The target is a DUF2190 domain-containing protein from Hyphomicrobiales, and the binder is an antibody Fv with a heavy and a light chain, each numbered sequentially from its own first residue.

Target sequence: MATNFVEPGSTITIPATAAASGGDLVFAGSIFGIAAGDAAIGDSLDLELGKVWDLPKPSVDVVTVGAPIYWDAENKLATIDDDDSGNAKIGVAVAAAANGGATVRVRLNSSF

Starting binder: VH: QVQLQQPGSELVRPGASVKLSCKASGYFITIHLLHWVKQRPGQGLEWIGNIMALDGRINYNEKFKRKATLTVDTSSNTAYMELSSLTSEDSAVYFCTVMEGEYWGQGTSVTVSS VL: DVVMTQTPLSLPVSLGDQASISCRSSQSILDSKGKEYLHWYLQKPGQSPKLLIYKVSNRFSGVPDRFSGSGSGTDFTLKISRVEAEDLGVYFCSQRLNGIATFGGGTKLEIK

A model of the two together, with the target as the first chain:
Amino acid sequence: MATNFVEPGSTITIPATAAASGGDLVFAGSIFGIAAGDAAIGDSLDLELGKVWDLPKPSVDVVTVGAPIYWDAENKLATIDDDDSGNAKIGVAVAAAANGGATVRVRLNSSF
Amino acid sequence: QVQLQQPGSELVRPGASVKLSCKASGYFITIHLLHWVKQRPGQGLEWIGNIMALDGRINYNEKFKRKATLTVDTSSNTAYMELSSLTSEDSAVYFCTVMEGEYWGQGTSVTVSS
Amino acid sequence: DVVMTQTPLSLPVSLGDQASISCRSSQSILDSKGKEYLHWYLQKPGQSPKLLIYKVSNRFSGVPDRFSGSGSGTDFTLKISRVEAEDLGVYFCSQRLNGIATFGGGTKLEIK
């Protein structure tokens, strides 16, 4: 029986280094996740490190199931466009999304 | 205000290694493509490589694959480039830059002197 | 490797002249998504390069409208409609394709 268990690890708590709203994708070192609620700088911030989320996407993106999904940090969009290594990979699509659609359904990579 | 902070100069001996730092403030560098660029006195710009620290992608100019090693310390928001087996040909200013060259460090002048 | 050939190496001008600087790539830099990561920079003595134009034709914030970029495929041009003293220095182009970047050799814009 393991005696070194601490917590499940699907949610972590960190001090916020920037203001965050619930539902935001937040980055902290090599960790990223969805803010569970609003936080001001210095507050405790709970991040959901995995799970499946609907994230905003470029209207023009046509997404197939299993497509790699990247983060356009400038526009705060989840996209199939890696911007020639300029956008970091954040997960994969778990549902198709059509041209004209506002969101994409993404399974986030856990970056532990 | 976005800033990339680099030390002004490094004096090193031939055959040694040096680790150059590029500390970011005002944004989180691990989600941006960070480039390193060499400029010898009176010469043009020479691209060394880039790193996307969050997903681990690194690209090198073939000329520098055995010379340079790119890393990022995400906890300190600091990028590093280590140059190995230094020769006089490595004496140059080395810049870090991000966001399509929107932000540049001031450069570190490396002098390799016997 | 994509080689960027920049011409001329030196461009002597009088203030108020139009200046034109060329970059030619050894192969098309158009990526599979129809994008060209071709940028122009100005470097003054003792300073870091400063971005002028990104992705062929987009002026960076604060760059005067006398600067314009154009071109496609392998041939790209930076134009300065009326050269001012502050425009003197060395101009570089850069490209990125498949994660690999290269610079042109530079063009020194100087007074006749």

Every structure and every binding outcome discussed here is computed, not measured at the bench.

If the light-chain N98Y mutant were made, would it lose grip on the target? No, its predicted grip stays about the same, so the starting design remains the baseline. N98 sits in CDR-L3, where its own backbone hydrogen-bonds to the target's D84. Y98 keeps that bond, which fits a level result. Over on the heavy chain, T30 now packs against the target's G29 while F28 lets go of it, a small trade.

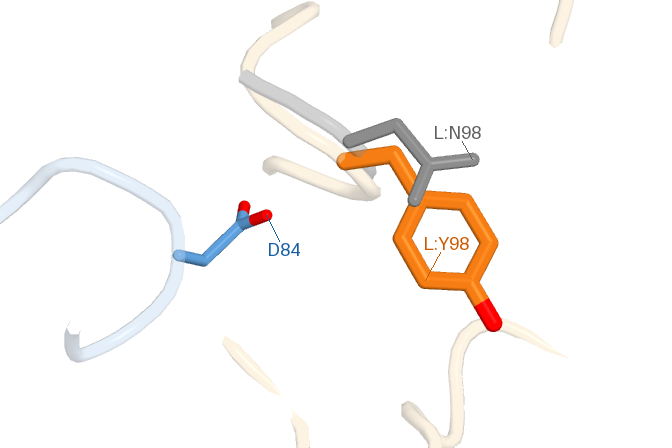
Light-chain N98Y beside the target's D84, with the old side chain gray, the new one orange and the target's residue blue. In every panel, a dashed line is a polar contact in that particular model; a bond that most other predictions lack is treated as absent in the text.

Is the heavy-chain I31F mutant a stronger binder? No, it is predicted to be a far weaker one, and the baseline stands. I31, in CDR-H1, rests its greasy side chain on the target's F27. With F31 the model no longer settles on a placement it trusts, so there are no new contacts to compare. Phenylalanine is just as greasy but bulkier, so size is the likelier problem, though that is only an inference.

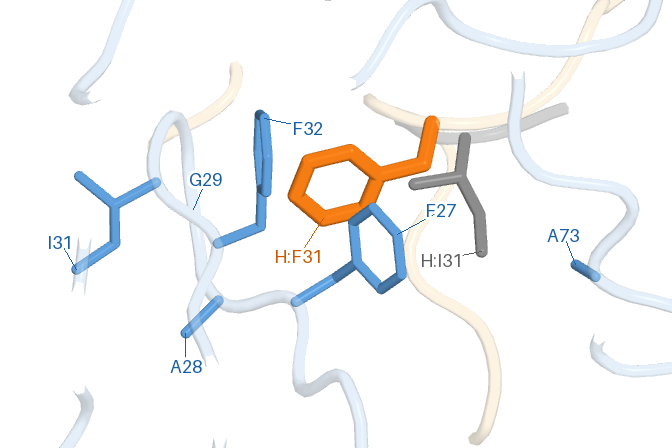
Heavy-chain I31F, drawn with the target's F27, A28, G29, I31, F32 and A73.

I would like to ask, if you don't mind, whether light-chain K33H is bad news for the binding of the binder. No, it's good news: the mutant is predicted to bind better, and it becomes the baseline. K33, in CDR-L1, forms salt bridges with the target's D81 and D82. H33 gives those up, hydrogen-bonds to D81 and still packs on it. Light-chain D31 also ends up near D81, negative beside negative, which should not help. Perhaps a compact polar ring suits this spot better than a long, flexible lysine, but the contacts alone don't explain the gain.

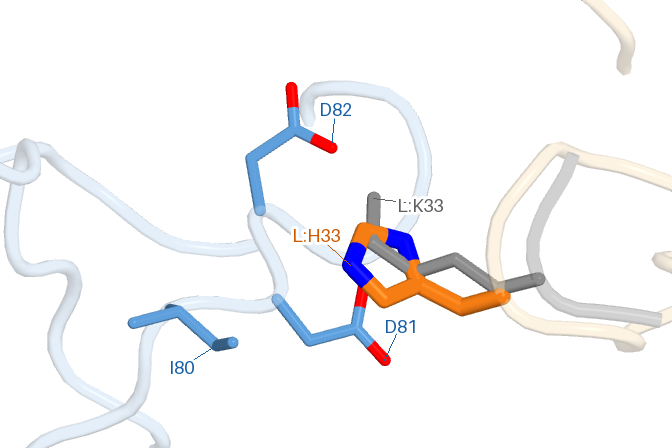
Light-chain K33H, drawn with the target's I80, D81 and D82.

Could you give me your best estimate of whether heavy-chain D55P strengthens, weakens or preserves binding to the target? Weakens, by this computed estimate, so the baseline keeps D55. This CDR-H2 aspartate uses its side chain to hydrogen-bond to the backbone of the target's K89. P55 packs on the target's F112 instead, and heavy-chain R57 loses its hydrogen bond to the backbone of N87. Proline's side chain has no polar group to replace the lost bond, which probably accounts for some of the damage.

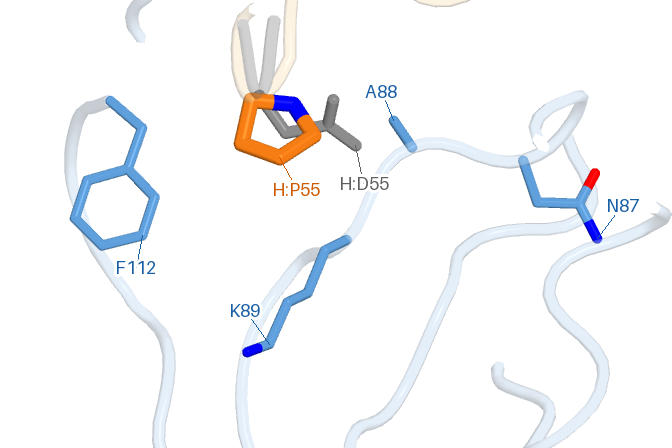
Heavy-chain D55P, drawn with the target's N87, A88, K89 and F112.

Comment on whether light-chain Y37A favours or disfavours binding to the target. It disfavours it, and the predicted loss is large, so the baseline is unchanged. Y37, in CDR-L1, hydrogen-bonds to the target's D83 and packs on D83 and D84. With A37, the model finds no placement it can stand behind. Alanine offers neither a ring to pack nor a polar group to bond, so it plausibly leaves a gap where the tyrosine was working.

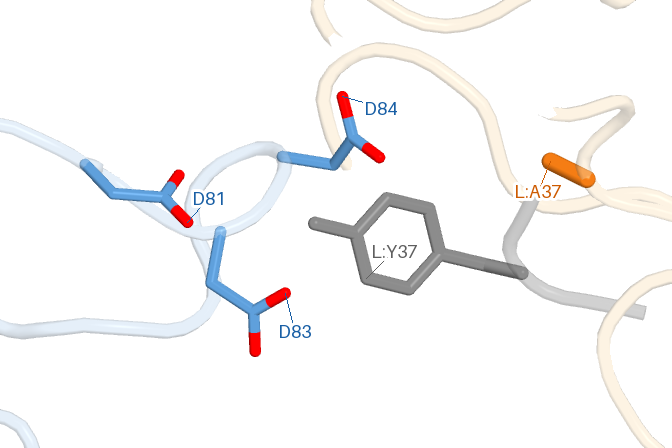
Light-chain Y37A, drawn with the target's D81, D83 and D84.

If the heavy-chain F28T mutant were made, would it lose grip on the target? No, its grip is predicted to tighten, and F28T joins K33H in the baseline. In that baseline F28, in CDR-H1, has no lasting contact with the target. T28 does little more, only grazing the target's F27 and G29, and heavy-chain T74 even loses a hydrogen bond to S30. So the contacts don't account for the gain. One possibility is that a large greasy ring with nothing to hold is a burden, and a small polar side chain is not.

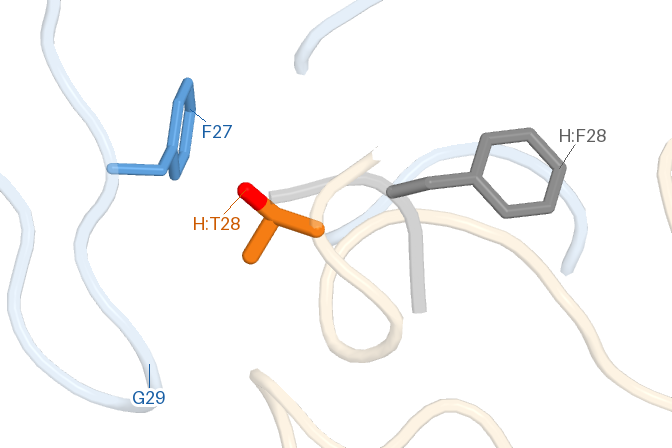
Heavy-chain F28T, drawn with the target's F27 and G29.

Is the heavy-chain L54I mutant a stronger binder? No, it's predicted to be a weaker one, and L54 stays in the baseline. This CDR-H2 leucine nestles among the target's F27, S30, F32 and A88. I54 keeps the first three and loses A88. The two side chains are equally greasy and equal in size, so the difference probably lies in their shape.

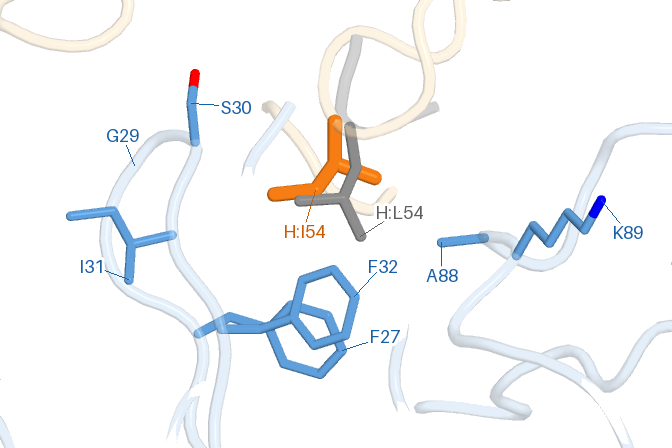
Heavy-chain L54I, drawn with the target's F27, G29, S30, I31, F32, A88 and K89.

I would like to ask, if you don't mind, whether light-chain Y37H is bad news for the binding of the binder. No, it's good news by prediction: the mutant binds better, and the baseline now carries K33H, F28T and Y37H. Y37 hydrogen-bonds to the target's D83 and packs on D83 and D84. H37 drops the bond but keeps the packing. Nearby, light-chain H33 gains a hydrogen bond to D81, while light-chain R96 loses its packing and its salt bridge with D84. Histidine is still aromatic and can carry positive charge, which may suit acidic neighbours, though the tally of contacts is mixed.

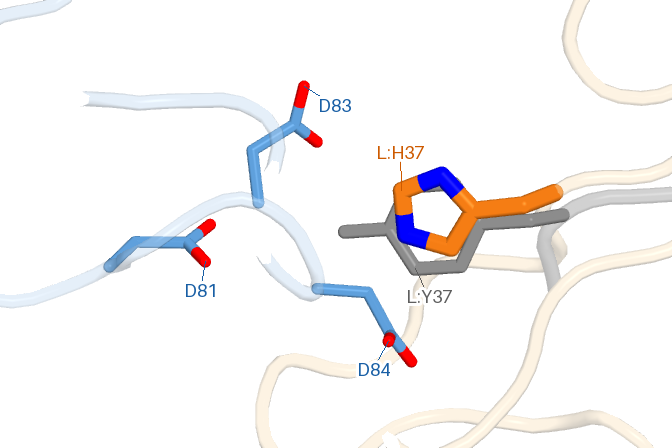
Light-chain Y37H, drawn with the target's D81, D83 and D84.

Could you give me your best estimate of whether heavy-chain L54D strengthens, weakens or preserves binding to the target? Weakens, and by a wide margin in this computed estimate; the baseline keeps its leucine. In the current baseline L54 touches the target's F27, S30, F32, A88 and F112. With D54 the model offers no dependable placement at all. The likely reason is simple: a negative charge is a poor guest among three phenylalanines.

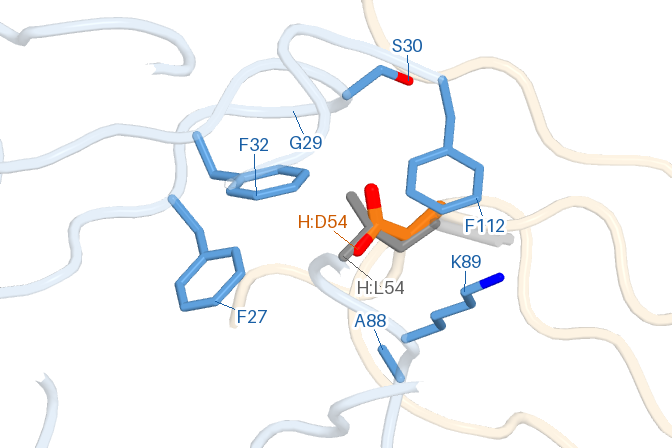
Heavy-chain L54D, with the mutant laid onto the earlier design's pose and the target's F27, G29, S30, F32, A88, K89 and F112 drawn.

Comment on whether heavy-chain D55N favours or disfavours binding to the target. It disfavours it, with a large predicted loss, so D55 stays in the baseline. There, D55 hydrogen-bonds to the backbone of the target's K89 and packs on K89 and F112. In the mutant the whole binder is posed differently, and N55 merely brushes the target's P56. Asparagine is almost the same size as aspartate, so the missing negative charge is the natural suspect.

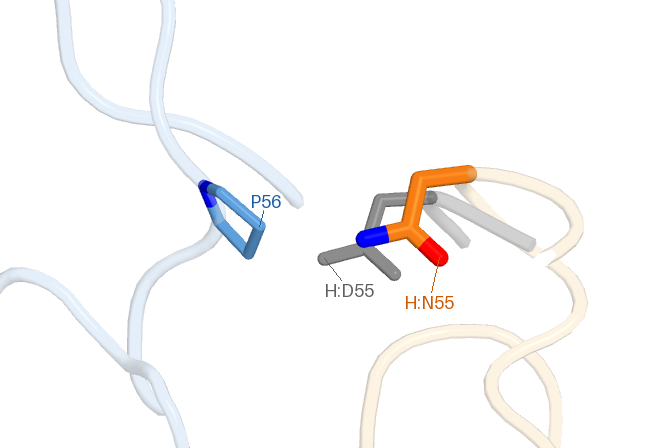
Heavy-chain D55N, with the old binder laid onto the new pose and the target's P56 drawn.

If the light-chain K35Q mutant were made, would it lose grip on the target? Yes, its grip is predicted to loosen, and the baseline stays put. K35, in CDR-L1, forms salt bridges with the target's D81 and D83. Q35 finds no lasting partner. Glutamine is polar but uncharged, so it cannot replace a salt bridge, and that probably explains the loss.

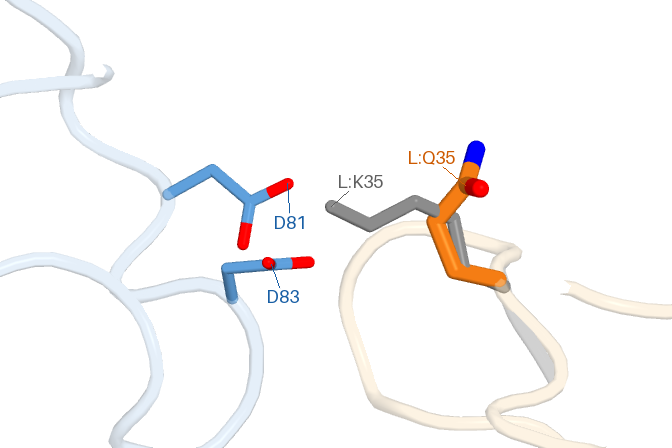
Light-chain K35Q, drawn with the target's D81 and D83.

Is the light-chain N98T mutant a stronger binder? No, it's predicted to be a weaker one, and N98 remains in the baseline. T98 keeps the backbone hydrogen bond to the target's D84, just as Y98 does, and light-chain R96 even regains a salt bridge with D84. On contacts alone this mutant should hold its own, so the reason for the loss is not visible here.

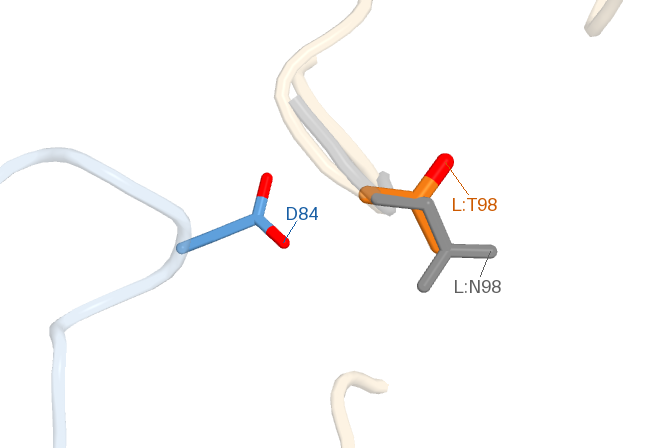
Light-chain N98T, drawn with the target's D84.

I would like to ask, if you don't mind, whether light-chain K55Y is bad news for the binding of the binder. Yes, it's bad news: binding is predicted to weaken, and the baseline keeps K55. This CDR-L2 lysine forms a salt bridge with the target's D83. Y55 makes a hydrogen bond to D83 instead, and light-chain R96 picks up a salt bridge with D84, yet the mutant still falls short. Losing a positive charge beside an acidic residue is the likeliest cost.

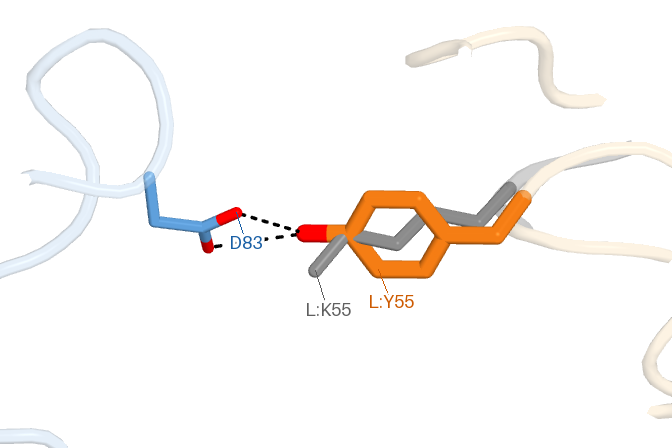
Light-chain K55Y, drawn with the target's D83.

Could you give me your best estimate of whether heavy-chain M52R strengthens, weakens or preserves binding to the target? Weakens, and heavily, by this computed estimate; M52 stays in the baseline. This CDR-H2 methionine packs on the target's G86, N87 and A88. R52 hydrogen-bonds to the backbone of S85 and N87, but the pose shifts: heavy-chain L54 comes away from F27 and F32, and heavy-chain D55 loses its bond to the backbone of K89. The longer, charged side chain probably doesn't fit where methionine lay, and its neighbours pay for it.

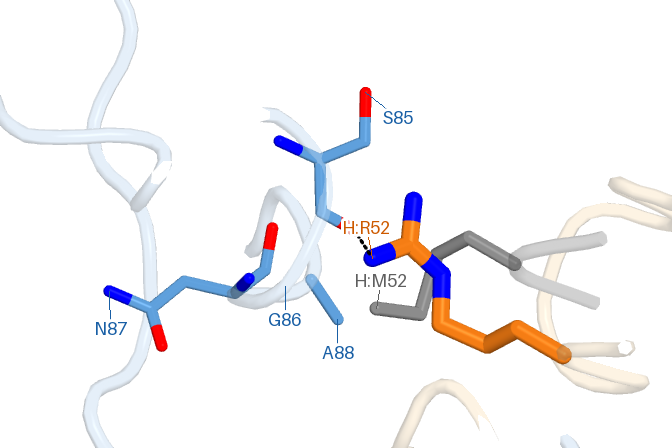
Heavy-chain M52R, drawn with the target's S85, G86, N87 and A88.

Comment on whether light-chain R96N favours or disfavours binding to the target. It disfavours it, again with a large predicted loss, and the baseline is unchanged. R96, in CDR-L3, uses its side chain to hydrogen-bond to the backbone of the target's D83 and D84. N96 scarcely reaches D84. Light-chain H37 gains a hydrogen bond to D84 and heavy-chain R57 packs on S85, but light-chain H33 loses its bond to D81, light-chain G99 its backbone bond to D84, and heavy-chain D55 its packing on K89. Asparagine is shorter and uncharged, which plausibly explains the lost hold.

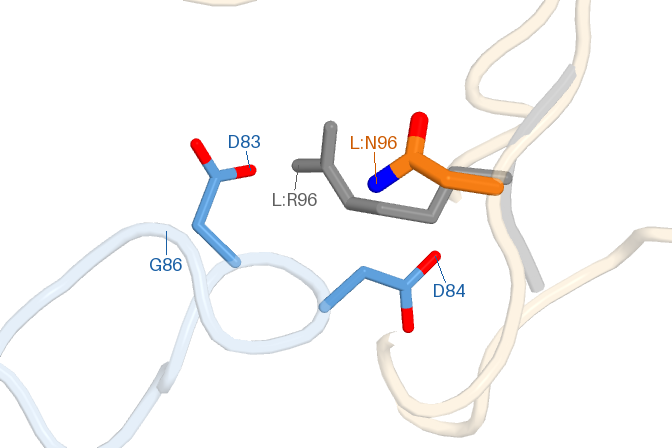
Light-chain R96N, drawn with the target's D83, D84 and G86.

The best design is therefore the baseline carrying light-chain K33H, heavy-chain F28T and light-chain Y37H. It is predicted to bind far better than the start, though the model is only moderately confident of its interface.

Final binder: VH: QVQLQQPGSELVRPGASVKLSCKASGYTITIHLLHWVKQRPGQGLEWIGNIMALDGRINYNEKFKRKATLTVDTSSNTAYMELSSLTSEDSAVYFCTVMEGEYWGQGTSVTVSS VL: DVVMTQTPLSLPVSLGDQASISCRSSQSILDSHGKEHLHWYLQKPGQSPKLLIYKVSNRFSGVPDRFSGSGSGTDFTLKISRVEAEDLGVYFCSQRLNGIATFGGGTKLEIK

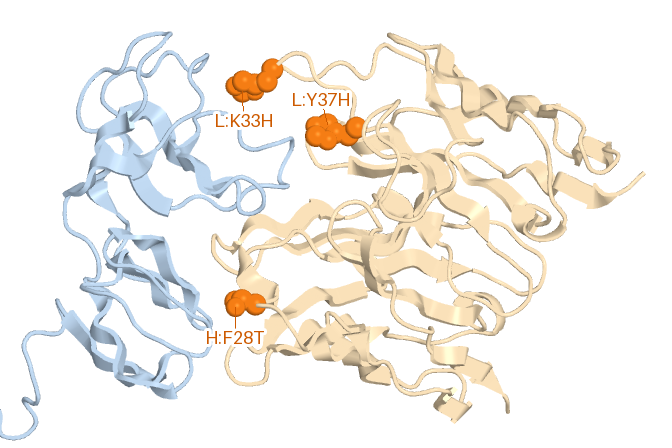
The whole final complex, with the target pale blue, the binder pale orange and the side chains that differ from the start shown as orange spheres.

So what does this target want from a binder? Its acidic loop, D81 to D84, faces the light chain, and there the predictions favor keeping positive charge at K35, K55 and R96. Not every position needs a lysine, though: histidine is favored at 33, and at 37, where an aromatic ring fares far better than alanine. At 98, asparagine and tyrosine come out level and threonine worse, for no visible reason.

The heavy chain meets a greasier patch around F27, F32 and F112. The predictions favor isoleucine at 31, leucine at 54 and methionine at 52, and they punish extra bulk at 31 and charge at 52 or 54. At 55 they favor aspartate, whose side chain reaches the backbone of K89; at 28, small and polar threonine beats phenylalanine.

What to avoid, then, is trading away the light chain's positive charges at 35, 55 and 96, or placing charge among the phenylalanines. Heavy-chain E100 and light-chain D31 also sit near the target's acidic residues, negative facing negative; no mutant here tests them, so they remain open questions.